# Fitting an antibody to S-ribosylhomocysteine lyase

The target is S-ribosylhomocysteine lyase, a bacterial enzyme involved in making a quorum-sensing signal. The site spans a partly hydrophobic face of β-strands, a neighboring helix and nearby loops.

Target sequence: MEKIASFQVNHKKLNRGIYVSRFDEINGNYITTFDVRMKLPNREPVINIAELHTIEHLGATFLRNHPTKKDDIIYFGPMGCRTGFYLILKGKLESKDIVELMKEMFNFIK

Starting antibody variable domains: VH: EVQLLESGGDLIQPGGSLRLSCAASGVLFLVLILSWVRQAPGKGLEWVSIIWVPGETYYADSVKGRFTISRDNSKNTLYLQMHSLRAEDTAVYYCARVRPMTYMDVWGKGTTVTVSS VL: DIVMTQSPSFLSASVGDRVTITCRASQGIDYYLAWYQQKPGKAPKLLIQAASTLQSGVPSRFSGSGSGTEFTLTISSLQPEDFATYYCQQHYDQPSTFGQGTKVEIK

Predicted starting complex, target first:
């Protein structure tokens, strides 16, 4: 995982994948914000609104009911640019820690 | 229950600067998508700016380059920094919670900005 | 920008009347349209999102319909507390845009 400079990452250079966007500390507890990038910013058509709505609704449903992770999910929601989603989890995590969670989620959505 | 409360509205001269605040309570602030919407006297609603989780920002063309939306998660506060104010910026400014599909289900009471000589 | 045009701009009605307000979009927005109610000196209140989904706590006399470019808000039997200004808002694309409003007043 390359160095993450919070929200200073140049979107024009991001590829599809799962990236740690930032770490935060709240009352001595860490949280990790993930960039779940599905479309290349400024290089591909964005996610259409119907797909975005479906992913947000079903993805949130899946995460809220996940047998082991549900209590760790802080936020799941679309990017304003419509090229992906942000996921915020409790803990100080790496991209590899959510790869299987994301695979499970997208299989549930299909 | 999410509650939003705006402050910082004032009477100011054209070309002046002003910062509006919106205090949020009843929810974890970092999960809020927040927007500013304004309403000129006797006029309709105009979207001004939005800040997405965790921090992407967008602006109406009428304010781009003059206004900056920001958030301070440690203070549970949204800001609108306004520069180069014009008479047409005179309005009640509302802070609103935005749902992911961009409709606004919680609104503050508004704060009034008047730009006049 | 997607232009939202409401009609009528002004409507005079009596308690018990059926009221219909129309909102037209300058391009297709599927069903991503919201309706708001605003009383004088107060903030707007969300009534409907996604053309027809009624918000919790909103009376069932309010309903919405439409898709594409034409949408309606209907109040089946107008009550005294329904005299207000109503706004539509497309939530299809950024920038989000509002109609100019429809003021509903007592006849």
């Amino acid at each position: 995982m390359e160095k993450i400079a919070s929200f200073q990452v140049n979107h024009k250079k991001l590829n599809r994948g799962i990236y740690v966007s930032r770490f935060d500390e709240i009352n001595g507890n860490y949280i990790t914000t993930f960039d779940v990038r599905m479309k290349l910013p400024n290089r591909e058509p964005v996610i259409n609104i119907a797909e975005l709505h479906t992913i947000e609704h079903l993805g949130a449903t899946f995460l809220r009911n996940h047998p082991t992770k549900k209590d760790d999910i802080i936020y799941f929601g679309p990017m304003g640019c419509r090229t992906g989603f942000y996921l915020i989890l409790k803990g100080k995590l790496e991209s590899k820690d959510i790869v299987e969670l994301m695979k499970e989620m997208f299989n549930f959505i299909k | 229950e999410v509650q939003l409360l705006e402050s910082g509205g004032d009477l100011i001269q054209p070309g002046g600067s002003l910062r509006l605040s919106c205090a949020a309570s009843g929810v974890l602030f970092l999960v809020l998508i927040l927007s500013w919407v304004r309403q000129a006297p006797g006029k309709g609603l105009e979207w001004v700016s939005i800040i997405w989780v965790p921090g992407e920002t967008y602006y109406a063309d009428s304010v781009k380059g003059r206004f900056t939306i920001s958030r301070d998660n440690s203070k549970n506060t949204l800001y609108l920094q306004m520069h180069s104010l014009r008479a047409e910026d005179t309005a009640v400014y509302y802070c609103a919670r935005v749902r992911p599909m961009t409709y606004m289900d919680v609104w503050g009471k508004g704060t009034t900005v008047t730009v006049s000589s | 920008d997607i232009v939202m045009t409401q009609s009528p701009s002004f409507l005079s009605a009596s308690v018990g009347d059926r009221v219909t307000i129309t909102c037209r979009a300058s391009q297709g927005i599927d069903y991503y349209l919201a309706w708001y109610q605003q009383k004088p000196g107060k903030a707007p209140k969300l009534l409907i999102q996604a053309a027809s989904t009624l918000q919790s706590g909103v009376p069932s006399r309010f309903s919405g319909s439409g898709s594409g470019t034409e949408f309606t808000l209907t109040i089946s039997s107008l009550q005294p507390e329904d005299f207000a200004t109503y706004y539509c808002q497309q939530h299809y694309d950024q920038p989000s845009t509002f109609g100019q409003g429809t003021k509903v007043e007592i006849k």

Every structure and outcome here is computed, and none is measured. Binder residues are marked HC (heavy chain) or LC (light chain) and numbered sequentially along each chain; unmarked residues are the target's. Each trial alters the template, meaning the best design so far, and is judged against it.

## The heavy and light loops across the site

Q: HC Val31 touches Ile74 and Tyr75, HC Trp52 touches Gly80, and LC Tyr32 and LC Tyr92 meet Ile49, the latter also hydrogen-bonding through its backbone to Arg82. What follows from leucine in place of HC Val31, alanine in place of HC Trp52, valine in place of LC Tyr32 and tryptophan in place of LC Tyr92?

A: The design is far inferior by the score and cannot be placed reliably on the target. Losing two aromatic rings may contribute, but no swap is isolated.

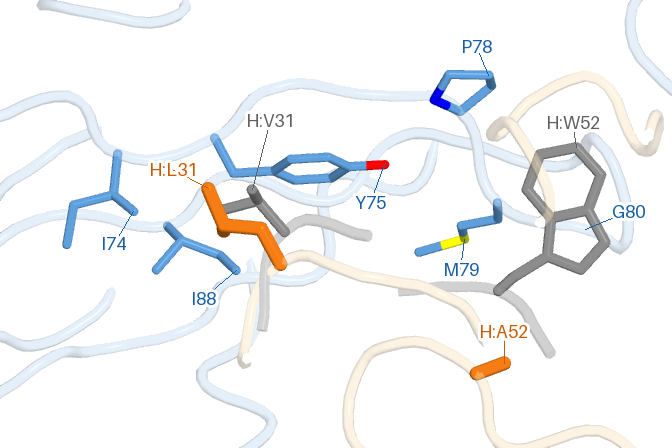
Leucine in place of HC Val31 and alanine in place of HC Trp52 near Ile74, Tyr75 and Gly80, with old side chains gray, new ones orange and target residues blue. Dashes in these pictures mark polar contacts in a single prediction; the description keeps to bonds found in a majority of the models.

Q: HC Leu30 rests on Ile31 and Ile88, HC Pro54 on Thr33 and Tyr86, and HC Tyr58 on Gly80, with a hydrogen bond to the Cys81 backbone. What about tryptophan in place of HC Leu30, tyrosine in place of HC Pro54, asparagine in place of HC Tyr58 and isoleucine in place of LC Tyr92?

A: These swaps are expected to hurt badly. No dependable pose emerges, so crowding by the new rings is only a guess.

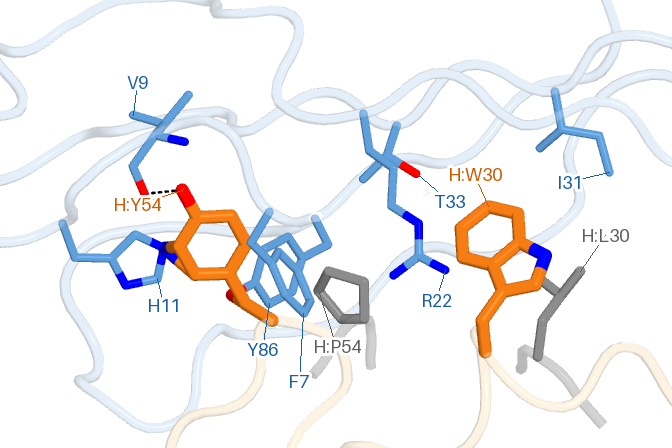
Tyrosine in place of HC Pro54 and tryptophan in place of HC Leu30, with Arg22, Ile31, Thr33 and Tyr86.

Q: HC Ile33 grazes Tyr75, while HC Glu56 touches Met79 and hydrogen-bonds to the Gly80 and Cys81 backbone. How does the design fare with phenylalanine in place of HC Leu30, serine in place of HC Ile33, aspartate in place of HC Glu56 and lysine in place of LC Tyr92?

A: The set is predicted to be strongly deleterious, and its pose is uncertain. All three trials so far replace LC Tyr92, making that swap a suspect, though never a lone one.

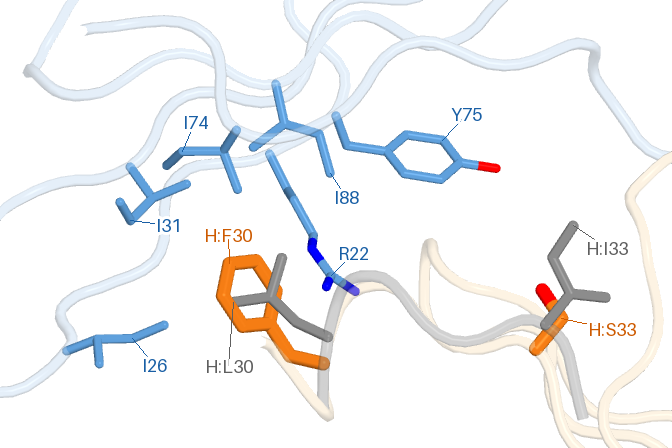
Phenylalanine in place of HC Leu30 and serine in place of HC Ile33, with Ile31, Tyr75 and Ile88.

## HC loop 2 between the strands and Gly80

Q: HC Trp52 lies against Gly80. What does tyrosine in place of HC Trp52 do alone?

A: It is expected to reduce affinity. Tyrosine still meets Gly80, but contacts are reshuffled elsewhere: HC Leu30 trades Ile88 for Asp24, and HC Val31 leaves Tyr75. The smaller ring may support this arrangement less well.

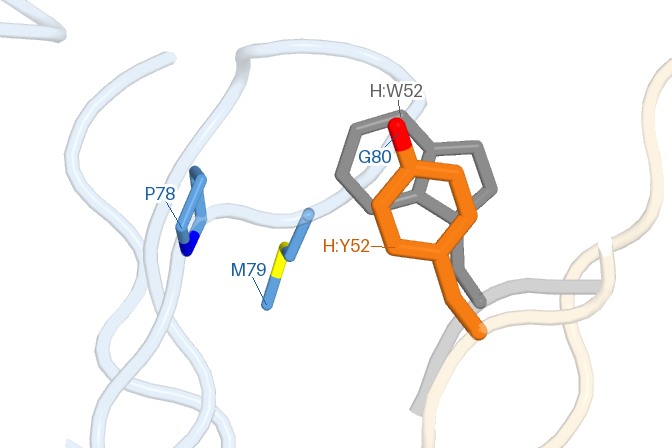
Tyrosine in place of HC Trp52 beside Pro78, Met79 and Gly80.

Q: HC Trp52 meets Gly80, HC Pro54 meets Thr33 and Tyr86, and LC Tyr32 meets Ile49. What comes of phenylalanine in place of HC Trp52, methionine in place of HC Pro54 and lysine in place of LC Tyr32?

A: The combination is predicted to be neutral, and the template stays. The binder shifts, with phenylalanine still on Gly80, methionine adding Ser21 and Arg22, and lysine touching His53. Losses elsewhere, including the hydrogen bond from HC Glu56 to Gly80, may cancel these gains.

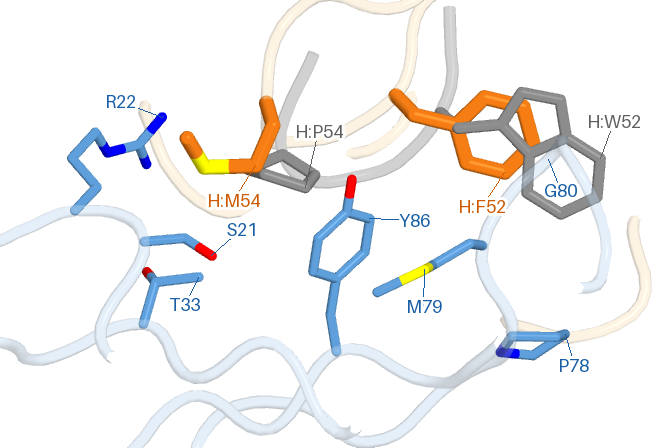
Methionine in place of HC Pro54 and phenylalanine in place of HC Trp52, with Ser21, Arg22, Gly80 and Tyr86.

Q: HC Pro54 sits on Thr33 and Tyr86, LC Leu33 has no lasting target contact, and LC Gln94 brushes Gly80. What happens with glycine in place of HC Pro54, valine in place of LC Leu33 and threonine in place of LC Gln94?

A: The design is superior by the score, and all three swaps enter the template. Glycine only skims Arg22 and Tyr86, and neither new LC residue holds a contact, but HC Trp52 gains Pro78 and Met79. Removing proline's rigid ring may let the loop settle, although the credit cannot be divided.

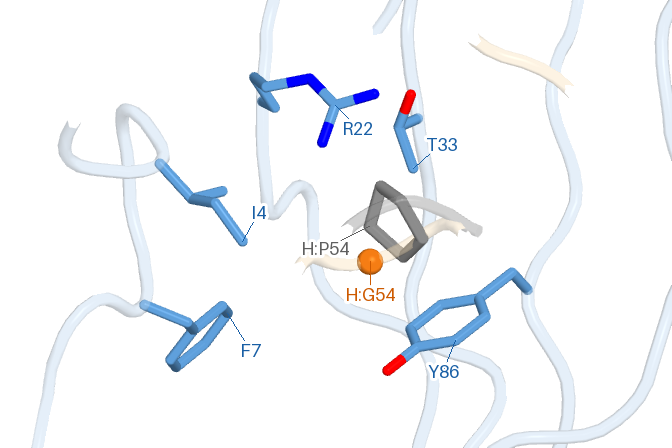
Glycine in place of HC Pro54 near Arg22, Thr33 and Tyr86.

Q: HC Val53 touches Tyr75 and Tyr86 and makes a backbone hydrogen bond to Arg22. Consider isoleucine in place of HC Val53 and proline in place of HC Gly54, plus two swaps at positions without steady contacts: tyrosine in place of HC Thr102 and leucine in place of LC Val33. What results?

A: A large drop in affinity is expected. Isoleucine reaches Ile88, but its backbone bond goes to Tyr86 instead of Arg22. Proline touches Tyr86, and HC Trp52 loses Pro78 and Met79. This fits the idea that proline constrains the loop, without proving it.

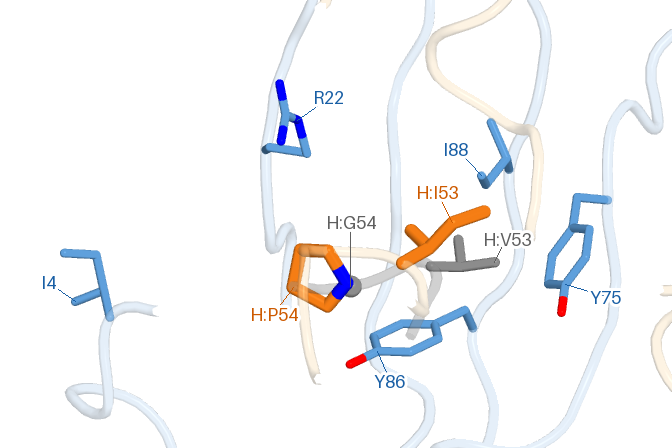
Isoleucine in place of HC Val53 and proline in place of HC Gly54, with Arg22, Tyr75, Tyr86 and Ile88.

Q: LC Tyr31 brushes His53 and LC Tyr32 rests on Ile49. What about tryptophan in place of LC Tyr31 and phenylalanine in place of LC Tyr32, with threonine in place of HC Val53 and arginine in place of HC Gly54 over the strands?

A: This variant is far inferior by the score, with no trustworthy pose. Arginine near Arg22 could be repelled, but no contacts are available to check that.

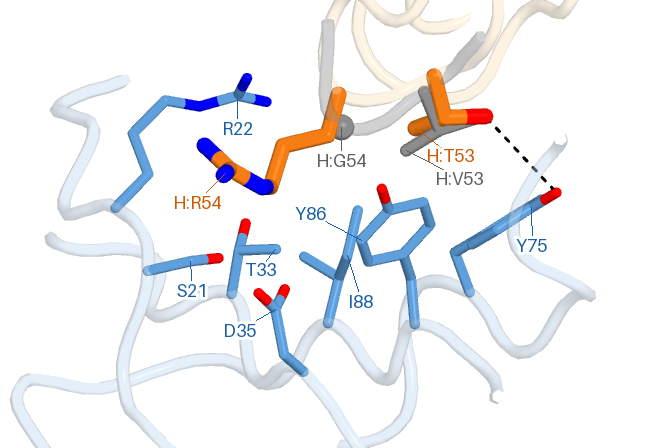
Arginine in place of HC Gly54 and threonine in place of HC Val53, with Arg22, Tyr75 and Tyr86.

Q: HC Gly54 only skims Arg22 and Tyr86. What is the effect of leucine in place of HC Gly54?

A: It is expected to hurt. Leucine presses on Arg22, Thr33 and Tyr86, while HC Val53 loses Tyr86. The branched side chain may gain its contacts at its neighbor's expense.

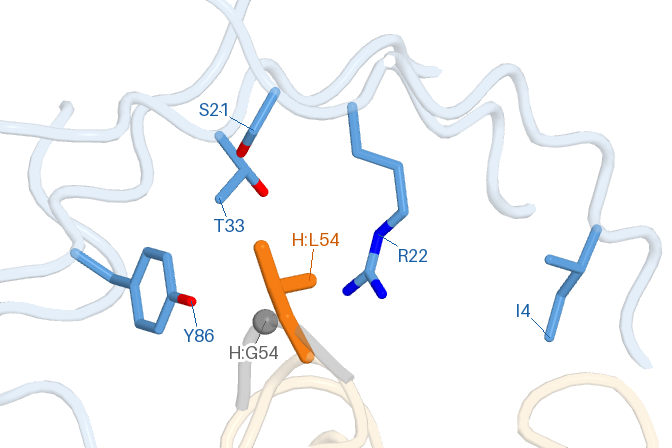
Leucine in place of HC Gly54 among Arg22, Thr33 and Tyr86.

## The strand face and the loop at Arg82

Q: HC Ile33 makes only glancing contact with Tyr75. How does methionine in place of HC Ile33 fare?

A: The swap is predicted to be strongly deleterious. Methionine also just grazes Tyr75, so its own contacts do not explain the result. HC Val53 loses Tyr86 and HC Met101 loses Ile49, suggesting that this position helps arrange the surrounding loops.

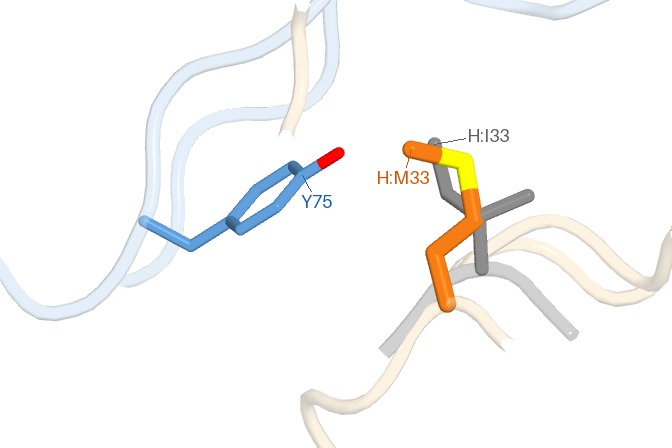
Methionine in place of HC Ile33 beside Tyr75.

Q: HC Leu30 now covers Asp24, Ile26, Ile31 and Ile88, HC Trp52 spans Pro78 to Gly80, and HC Val53 bonds to Arg22. What follows from isoleucine in place of HC Leu30, phenylalanine in place of HC Trp52 and isoleucine in place of HC Val53?

A: Together they are expected to reduce affinity sharply. The pose moves, HC Ile30 keeps only Asp24 and Ile31, and HC Phe52 keeps only Gly80. HC Ile53 gains Ile88 but lacks the Arg22 bond. These scattered losses probably add up.

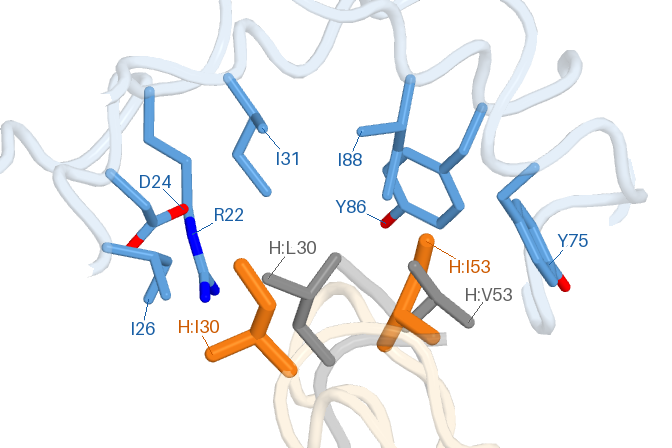
Isoleucine in place of both HC Val53 and HC Leu30, with Arg22, Asp24, Ile31 and Ile88.

Q: HC Trp52 spans Pro78 to Gly80, HC Gly54 skims the strands, HC Met101 touches Ile49 and His53, and LC Thr94 has no steady partner. What about tyrosine in place of HC Trp52, methionine in place of HC Gly54, serine in place of HC Met101 and arginine in place of LC Thr94?

A: The set is predicted to be beneficial, and all four swaps join the template. Methionine reaches Gln8, Ser21, Arg22 and Tyr86. Arginine hydrogen-bonds to the Gly80 backbone, despite the like charge of nearby Arg82, and HC Leu30 gains a backbone bond to Arg22. These gains plausibly outweigh tyrosine keeping only Gly80 and serine just brushing the helix, but no single swap can claim the benefit.

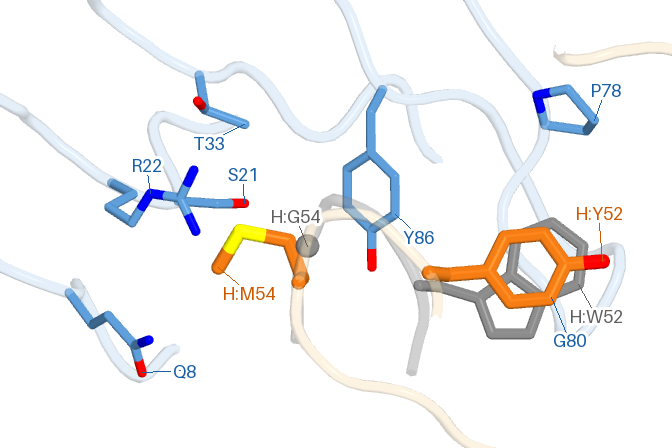
Tyrosine in place of HC Trp52 and methionine in place of HC Gly54, with Gln8, Ser21, Arg22, Gly80 and Tyr86.

Q: LC Asp93 touches Ile49 and forms a salt bridge with Arg82. What does glycine in place of LC Asp93 do?

A: The design is inferior by the score. Glycine scarcely contacts Arg82 and cannot pair with its positive charge, which is the likely cost.

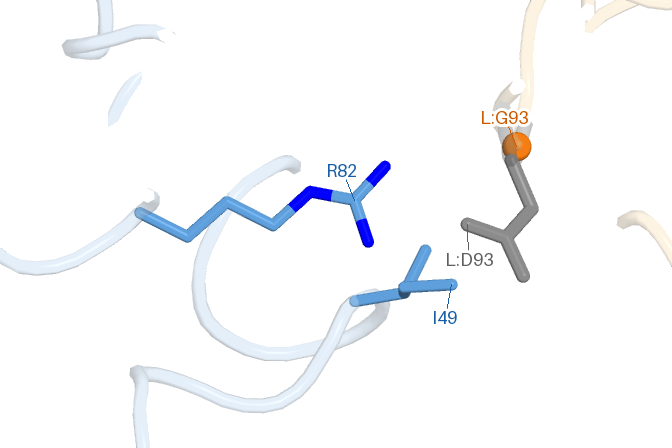
Glycine in place of LC Asp93 near Ile49 and Arg82.

Q: HC Leu28 touches Ile26, HC Ile33 and HC Val53 touch Tyr75, and HC Tyr58 bonds to the Gly80 and Cys81 backbone. What comes of isoleucine in place of HC Leu28, proline in place of HC Ile33, isoleucine in place of HC Val53 and serine in place of HC Tyr58?

A: Little change in affinity is expected, and the template stands. The first two swaps preserve their contacts, while HC Ile53 retains the Arg22 bond and adds Tyr86 and Ile88. That packing may offset serine's lack of any steady contact.

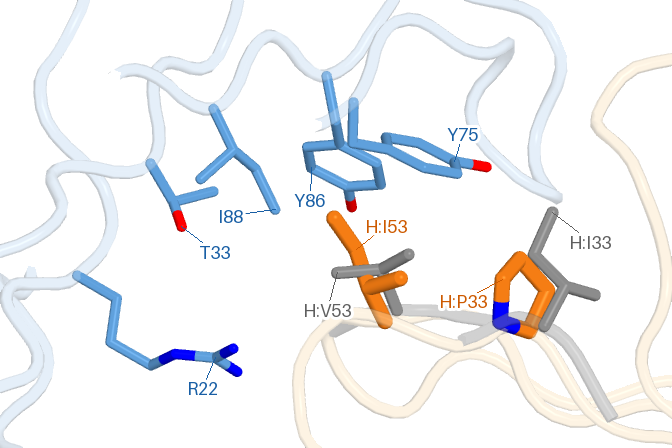
Isoleucine in place of HC Val53 and proline in place of HC Ile33, with Arg22, Tyr75, Tyr86 and Ile88.

Q: HC Leu30 touches Asp24 and bonds through its backbone to Arg22. What about isoleucine in place of HC Leu30 alone?

A: It is predicted to be neutral and is not kept. Both contacts survive, probably because the side chains are similar in size and either residue supplies the same backbone.

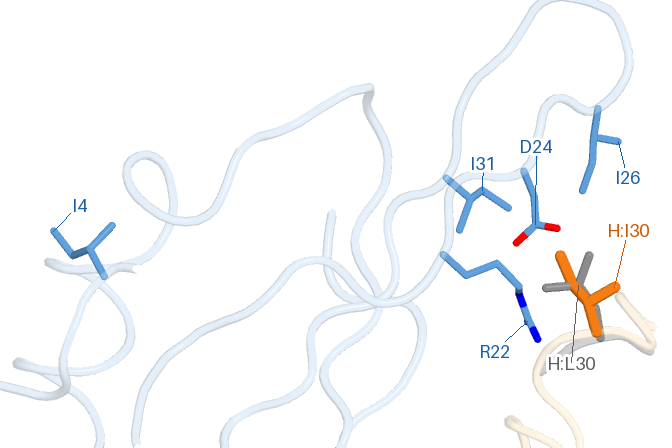
Isoleucine in place of HC Leu30 near Arg22, Asp24 and Ile31.

Q: HC Met54 stretches from Gln8 to Tyr86, HC Ser101 brushes the helix, LC Arg94 bonds to Gly80, and LC Pro95 has no regular contact. What happens with proline in place of HC Met54, methionine in place of HC Ser101, threonine in place of LC Arg94 and leucine in place of LC Pro95?

A: The swaps are expected to hurt greatly. Threonine keeps the Gly80 bond and methionine meets His53, but proline retains only Tyr86, and HC Leu30 loses its Arg22 bond. A weaker hold around Arg22 is a plausible cause.

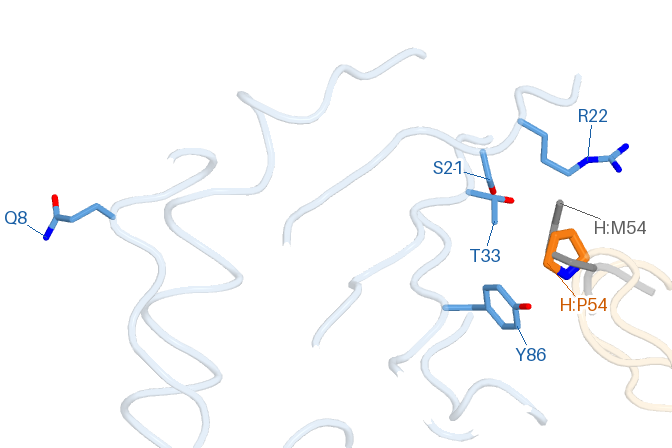
Proline in place of HC Met54, with Gln8, Ser21, Arg22 and Tyr86.

Q: HC Met54 lies across the strands, LC Asp93 pairs with Arg82, and LC Arg94 bonds to Gly80. How do leucine in place of HC Met54, lysine in place of LC Asp93 and lysine in place of LC Arg94 fare?

A: The result is far inferior by the score. Leucine gives up Ser21, though it gains Thr33 and a backbone bond to Gln8. LC Lys94 keeps the Gly80 bond, but LC Lys93 has no stable contact. Reversing the charge opposite Arg82 probably contributes.

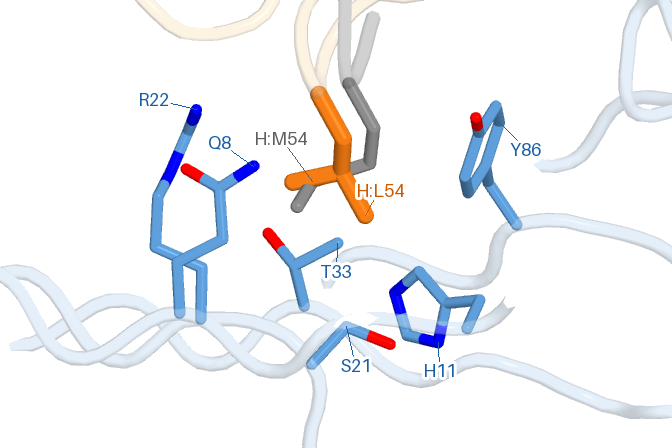
Leucine in place of HC Met54, with Gln8, Ser21, Arg22, Thr33 and Tyr86.

Q: HC Val31 rests on Ile74 and Ile88. What does alanine in place of HC Val31 do?

A: It is expected to enhance affinity and is carried forward. Alanine only grazes Ile74, Tyr75 and Ile88, but HC Leu28 gains Ile31 and Ile74, and HC Val53 regains Tyr86. The smaller side chain seems to let its neighbors settle closer.

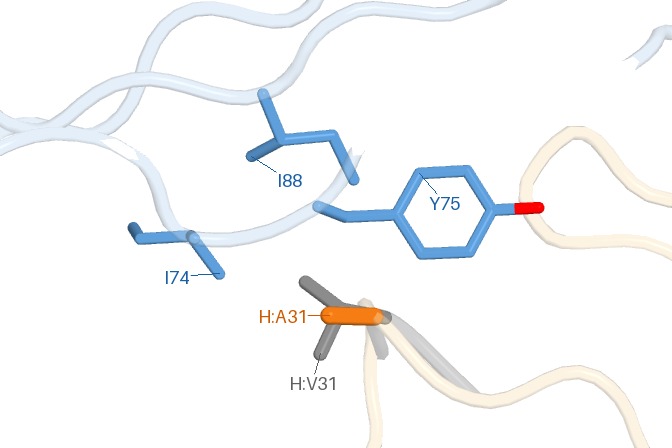
Alanine in place of HC Val31 near Ile74, Tyr75 and Ile88.

## The whole interface

The best design is this last template, far superior to the start by the score and with a confidently predicted interface. It differs from the start by HC Ala31, HC Tyr52, HC Met54, HC Ser101, LC Val33 and LC Arg94.

Final sequences: VH: EVQLLESGGDLIQPGGSLRLSCAASGVLFLALILSWVRQAPGKGLEWVSIIYVMGETYYADSVKGRFTISRDNSKNTLYLQMHSLRAEDTAVYYCARVRPSTYMDVWGKGTTVTVSS VL: DIVMTQSPSFLSASVGDRVTITCRASQGIDYYVAWYQQKPGKAPKLLIQAASTLQSGVPSRFSGSGSGTEFTLTISSLQPEDFATYYCQQHYDRPSTFGQGTKVEIK

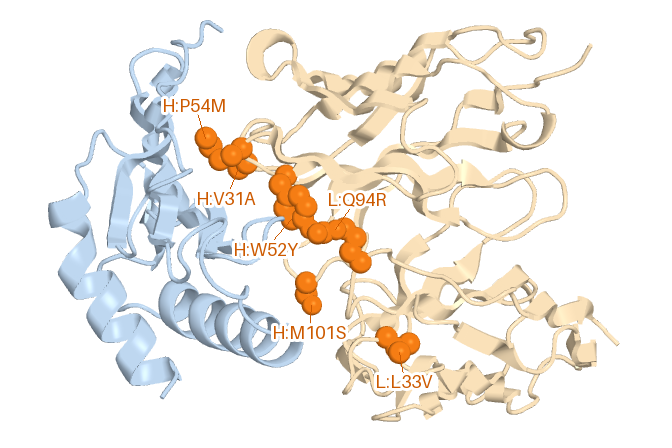
The final complex, with the target pale blue, the binder pale orange and side chains that differ from the start as orange spheres.

On the strand face, the predictions favor aliphatic side chains at HC 28, 30, 33 and 53, with a small one at HC 31, and backbone hydrogen bonds from HC 30 and 53 to Arg22. The best design lays a flexible methionine at HC 54 across Ser21, Arg22, Thr33 and Tyr86.

Around Gly80, the favored arrangement has an aromatic ring at HC 52 and hydrogen bonds to the target backbone from HC Glu56, HC Tyr58 and LC Arg94, though HC Tyr58 can be lost alongside other swaps. LC Asp93 supplies the negative charge for Arg82. The helix is met by HC Pro100, LC Tyr32 and LC Tyr92, none of them tested alone.

The predictions argue against methionine at HC 33, leucine at HC 54 and removing the acid at LC 93. On evidence from combined swaps only, they also discourage proline at HC 54, aromatic rings at HC 30 and replacing LC Tyr92.